# A minibinder against a chlamydial 16S rRNA methyltransferase

The target was the 16S rRNA (cytosine(1402)-N(4))-methyltransferase from Chlamydiia, possibly just one domain of it, and the starting design was a 63-residue minibinder. All structures and outcomes here were computed, and none was checked by experiment.

Target: MKHIPVMLSESLEIFKGQNLKTFFDGTLGAAGFAKALLEDHPEIETYVGCDRDEKALALARENLKGFEGKVTFVHANFSDLKEELKMRGIEKIDGFFLTWEYHRCS

Starting binder: MKKYDFSFHFYGSIDVIDDKEFDDILKFIKELKKEIIKNKKPGEIAEYPFNKKSIRIKIKLKQ

A model of the two together, with the target as the first chain:
């Protein structure tokens, strides 16, 4: 395996053993991580998934069928997280996950 | 040009109503981004304490 990929597996290990009732995912994508985390953590009652890309959210909705009662899909940047959570009456979160890309020049 | 993926994983109770706590976490993440780009190799997991909580970061080099 050349780079990659298994960030999913490593990310899941970080949260293992944690009690995650309310969780925030600021870069939901197609929800590969979200699906795996929801499967590993049946205690999750509220999963807020945020993405700026509407195409990603459409894929995420398909991938997370079966979890609709737990998942809220937010079309927004994670920088708006605080306002989005307050609007939804969420006063605390038990963890969050963010990814982003960086390009190094020269 | 090299591309890197960063994943921030935070666990611990965060009070969303406390604007200072949340803003401080976002500020801390921004500072860690600079340090990580400078100092960490792809595949490394680093843990940084923050107010009795932990932020764990995984860096992945995209090719």
């Amino acid at each position: 395996m050349k780079h990659i990929p298994v960030m999913l597996s490593e990310s899941l290990e970080i949260f293992k053993g944690q009690n995650l009732k309310t969780f925030f995912d600021g870069t939901l994508g197609a929800a590969g991580f979200a699906k795996a985390l929801l499967e590993d953590h049946p205690e999750i009652e509220t999963y807020v998934g945020c993405d700026r890309d509407e195409k990603a959210l459409a894929l995420a909705r398909e991938n997370l069928k079966g979890f609709e009662g737990k998942v809220t899909f937010v079309h927004a940047n994670f920088s708006d997280l605080k306002e989005e959570l307050k609007m939804r009456g969420i006063e605390k979160i038990d963890g969050f996950f963010l990814t982003w890309e960086y390009h190094r020049c020269s | 040009m090299k591309k890197y993926d960063f994943s921030f994983h935070f666990y611990g109770s965060i009070d969303v109503i406390d604007d200072k706590e949340f803003d401080d976490i976002l500020k801390f993440i921004k500072e860690l981004k600079k340090e990580i780009i400078k100092n960490k190799k792809p595949g490394e997991i680093a843990e940084y304490p923050f107010n009795k909580k932990s932020i764990r970061i995984k860096i992945k080099l995209k090719q």

The binder laid its first strand along target F96 to R104, pairing backbone to backbone, and the following loop continued past target D94, I93 and E91. Its helix covered target L81, K82, F96, W100 and Y102, while its third strand reached the target helix bearing E10 and I14. In each round, mutations were made on the incumbent, the best design so far, and judged against it.

## The helix and the strands

Round 1 introduced K30R, and predicted binding stayed about the same. The helix lysine had no steady partner, and arginine only grazed target S79, so the incumbent stayed.

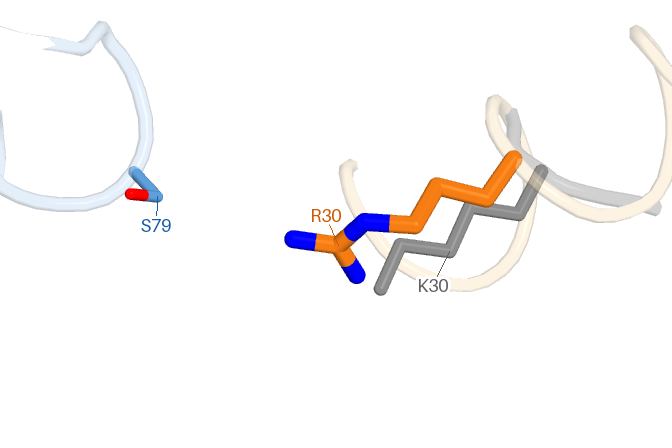
K30R beside target S79, with the old side chain gray, the new one orange and target residues blue. Throughout, dashed lines are the polar contacts of just the one model drawn; a bond that most other predictions lack is treated as absent in the text.

For K60V in round 2, the prediction was no change in affinity. Both side chains rested on target M7 from the third strand, suggesting that this contact needed no charge. Lysine was retained.

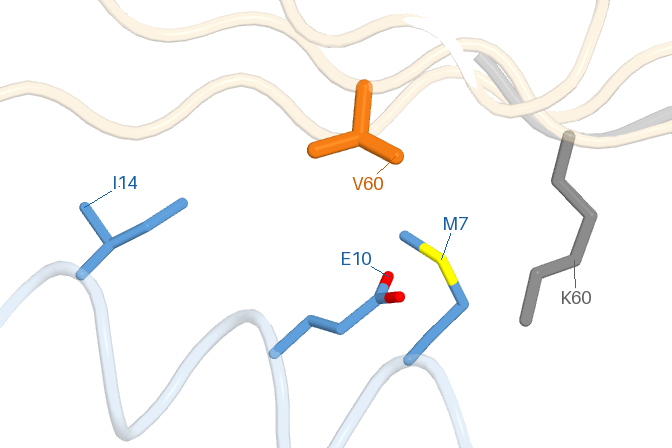
K60V near target M7, E10 and I14, with the old binder laid onto the new pose.

With F10G, I17S and K38E in round 3, modelled binding went up, and all three were carried forward. Glycine gave up the first strand's ring packing on target F96 but kept the backbone hydrogen bond. In the loop, serine still touched target E91 and added a backbone bond to it. Helix position 38 had no steady partner before or after. No single mutation could be credited.

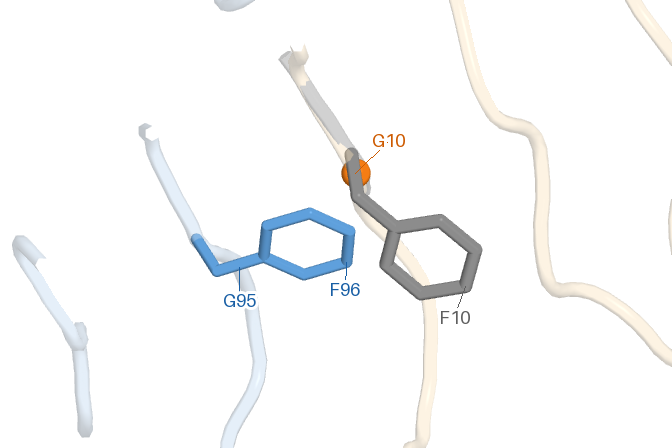
F10G beside target G95 and F96.

Round 4 tried K34E, and the verdict was a large predicted gain. The helix lysine had made no lasting contact, whereas glutamate hydrogen-bonded to target Y102, formed a salt bridge with R104 and packed against both. Offering that arginine an opposite charge probably explained the gain, and this became the incumbent.

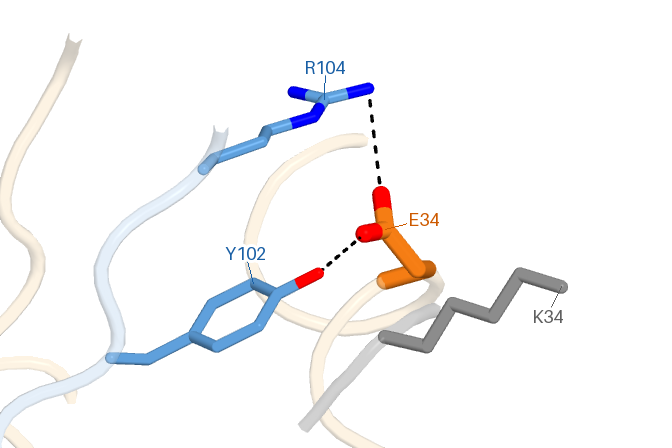
K34E with target Y102 and R104, with the old binder laid onto the new pose.

When K60R went in for round 5, computed binding held level. Lysine by now formed a salt bridge with target E10. Arginine preserved it and added packing on E10 and M7, to no evident benefit, and was not kept.

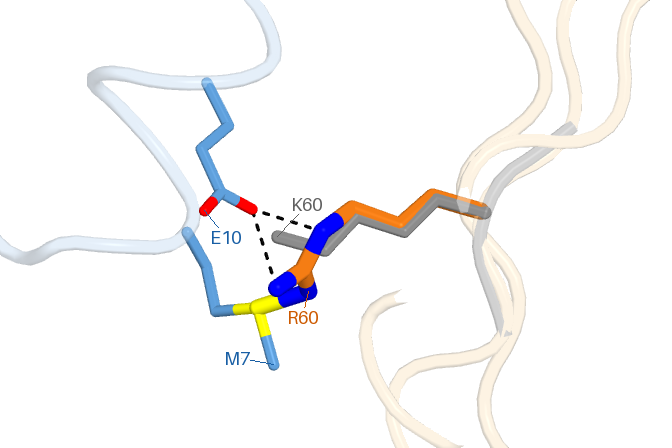
K60R with target M7 and E10.

## The first strand, its loop and their neighbors

The prediction for Y11V in round 6 was a loss of affinity, so tyrosine stayed. At the end of the first strand, it had lain against target I14, F15 and Q18. The smaller valine reached only the last two, though that difference need not have caused the loss.

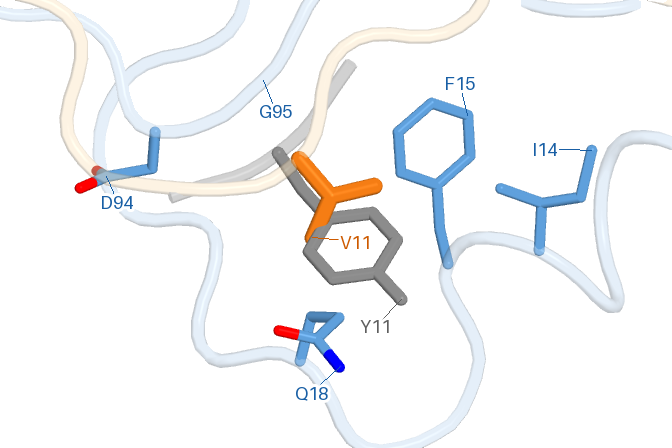
Y11V among target I14, F15, Q18, D94 and G95.

With K2L, K3Q and I25A in round 7, modelled binding fell sharply, and the set was dropped. Binder K2 had paired with the backbone of target R104, K3 had touched target E101 and H103, and I25 had reached from the helix to target F96. The mutant could not be placed reliably, leaving no new contacts to interpret.

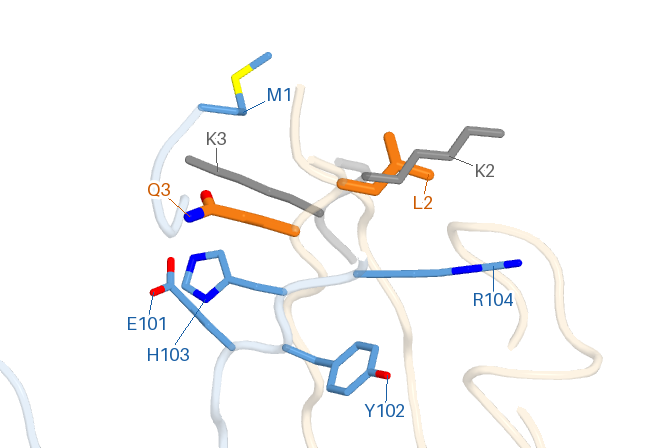
K3Q and K2L with target M1, E101, Y102, H103 and R104.

Round 8 tested S17R, which came out as a predicted loss and was discarded. Arginine made a salt bridge with target E91, but the backbone bond to that residue disappeared, and binder V16 lost contact with target I90 and I93. The original isoleucine had also lacked that bond, so a small side chain may have helped this loop lie close.

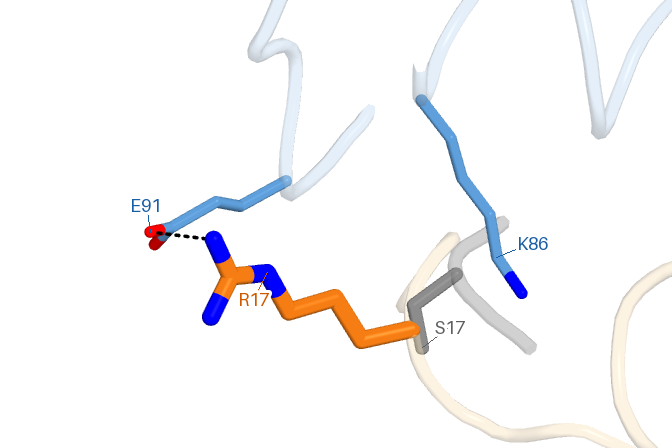
S17R near target K86 and E91.

Introducing K33M and K58L in round 9 improved predicted binding, and both joined the incumbent. Helix position 33 still packed on target W100 and Y102, and third-strand position 58 still met target I14. Uncharged, greasy side chains plausibly suited these surfaces better than lysines, although their contributions were not separated.

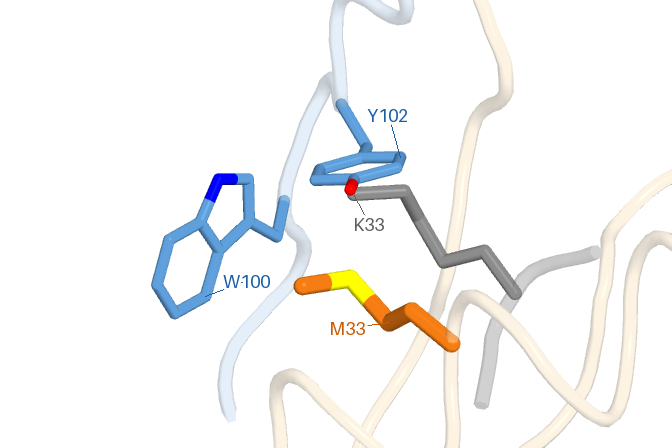
K33M against target W100 and Y102.

For S7E with Y11V in round 10, the computed result was weaker binding, and neither was kept. Serine in the first strand had only skimmed target F97, L98 and T99, while glutamate packed on F97 and T99. Valine this time held all three of tyrosine's partners. These contacts did not explain the decline.

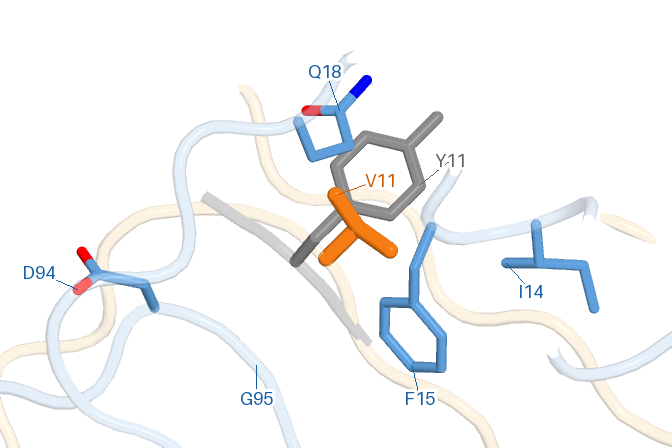
Y11V with target I14, F15, Q18, D94 and G95.

Under S13T, I29F and K60R in round 11, modelled binding went down, and the incumbent stood. In the loop, threonine turned glancing contacts into packing on target K92 and a hydrogen bond to D94. On the helix, phenylalanine added target F96 to the existing W100 contact. Arginine maintained the bridge to target E10, though binder I45 lost touch with that residue. New contacts were evidently not enough.

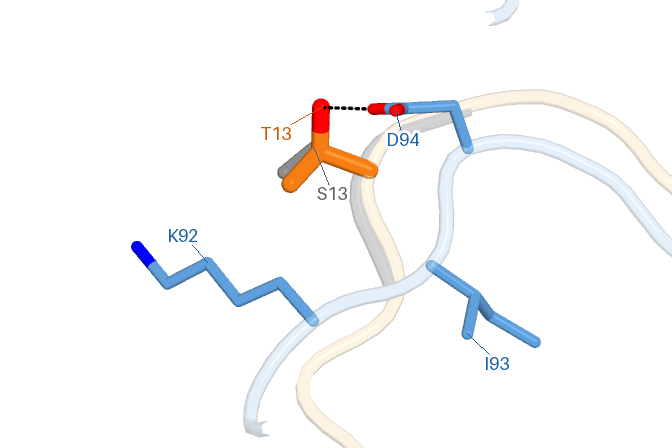
S13T beside target K92, I93 and D94.

Round 12 combined K3Y, F6T and G10L in the first strand, and the verdict was a large predicted loss. Binder K3 had touched target H103, F6 had paired with target W100 and packed on Y102, and G10 had paired with target F96. No trustworthy pose emerged, and the set was rejected. Simple crowding at position 10 was a doubtful explanation, since phenylalanine had once fitted there.

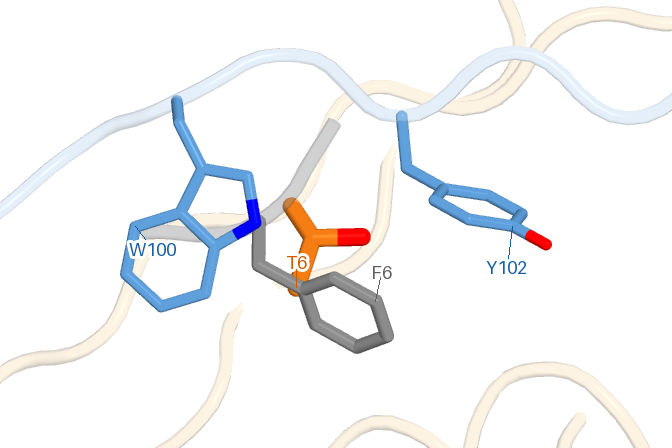
F6T with target W100 and Y102.

## The flanking target helices and the sheet between them

When L58M was introduced in round 13, predicted binding weakened, so leucine stayed. Both residues packed on target I14. Branched leucine may have fitted better than a flexible chain, but the contacts did not settle this.

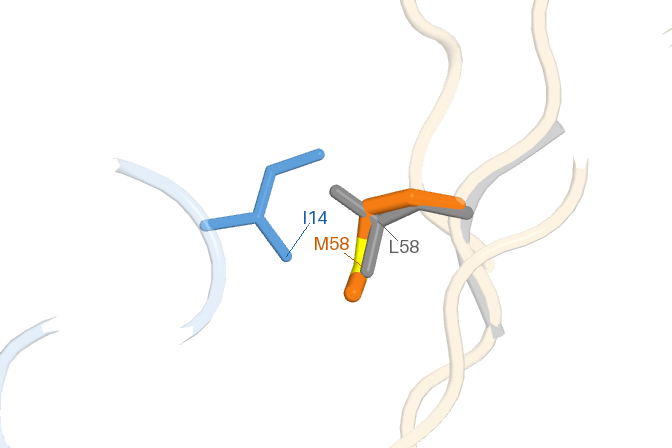
L58M against target I14.

For Y11V alone in round 14, the prediction was essentially unchanged affinity, and the incumbent remained. Valine again kept target F15 and Q18 and let go of I14, as in round 6. The cost of this mutation therefore seemed to depend on the surrounding design.

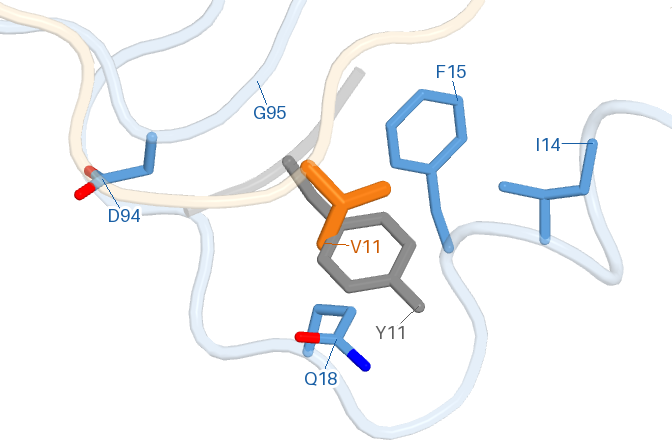
Y11V near target I14, F15, Q18, D94 and G95.

With D19E and I37M at opposite ends of the helix in round 15, modelled binding dropped, and both were set aside. Aspartate had formed salt bridges with target K82 and K86, whereas the longer glutamate merely touched K82. Methionine kept target Y102 but lost R104, and binder E34 stopped packing on Y102. Either end could have been responsible.

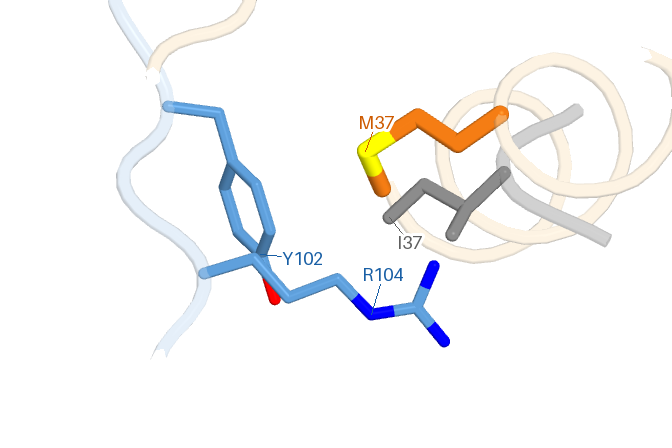
I37M beside target Y102 and R104.

Round 16 brought I14T, F22V and K60H, judged a large predicted loss and not kept. Threonine in the binder loop held its backbone bond and packing with target I93 but lost F96. Valine on the helix retained target K82 but lost L81. Histidine exchanged the salt bridge to target E10 for contact with M7. Since position 60 had tolerated valine, the thinner hydrophobic packing at 14 and 22 was the likelier cause.

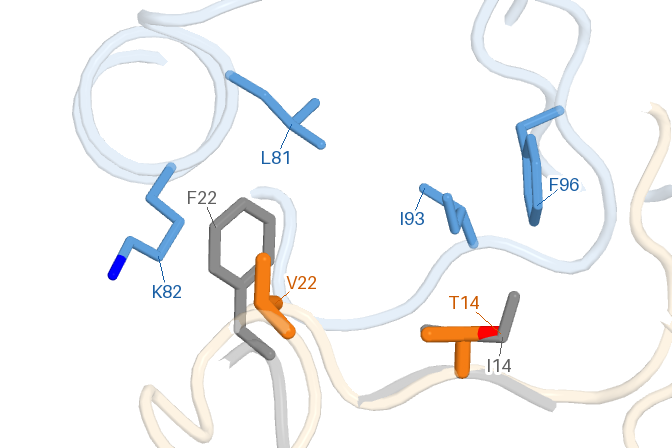
I14T and F22V with target L81, K82, I93 and F96.

Putting H9I into the first strand in round 17 weakened predicted binding, and histidine was retained. Isoleucine packed on the same target residues, S11, I14, F15 and F97, but could not hydrogen-bond to S11. This largely hydrophobic pocket apparently wanted a polar partner for its serine.

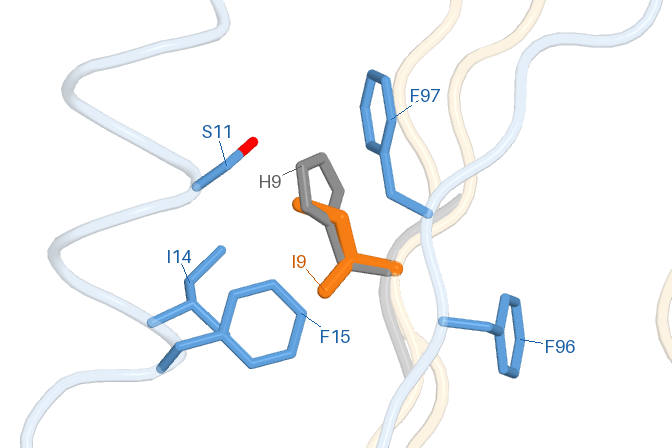
H9I among target S11, I14, F15, F96 and F97.

For S7E, F8I and S13T in round 18, the computed outcome was a gain of affinity, and all three were adopted. Isoleucine in the first strand preserved the backbone bond to target L98 and the packing on L98 and W100, while adding F96. Binder L26 now reached target W100, and I57 reached F96. Threonine again engaged target K92 and D94, and glutamate packed on target F97 despite lying near the like-charged E10. S7E and S13T had each appeared in losing sets, which hinted at F8I without isolating it.

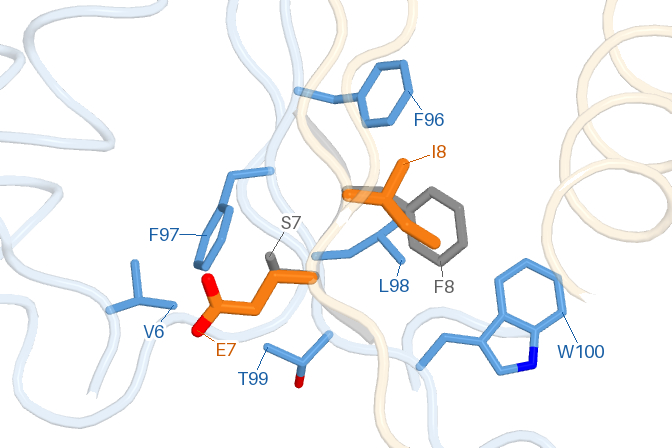
F8I and S7E with target V6, F96, F97, L98, T99 and W100.

## The whole interface

The round 18 design was the best overall, with a confidently modelled interface and far better predicted binding than the start. It carried S7E, F8I, F10G, S13T, I17S, K33M, K34E, K38E and K58L. In this model, binder E38 also formed a salt bridge with target R104.

Final binder: MKKYDFEIHGYGTIDVSDDKEFDDILKFIKELMEEIIENKKPGEIAEYPFNKKSIRILIKLKQ

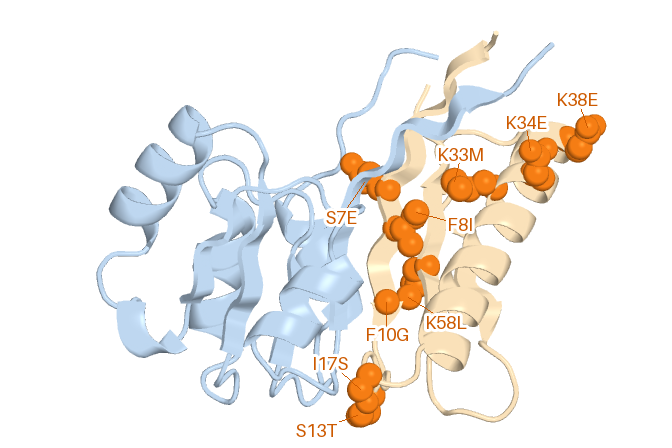
The final complex, with the target pale blue, the binder pale orange and side chains that differ from the start as orange spheres.

The predictions favored a binder that paired its backbone along target E91 to R104 and covered F96, L98, W100 and Y102 with hydrophobic side chains, here from binder F6, I8, I14 and M33, with F22 on target L81. The clearest single preferences were glutamate at binder 34 for target Y102 and R104, hydrogen-bonding histidine at 9 for target S11, leucine over methionine at 58 for target I14, and serine over arginine at 17 beside target E91. Binder positions 30 and 60 tolerated the single substitutions tried, while valine at 11 never improved on tyrosine.

On less direct evidence, the predictions favored keeping binder D19 and I37, and they disfavored shrinking I14 and F22 together or making several changes that involved the start of the first strand. They also argued against trading a backbone hydrogen bond in the loop for a salt bridge.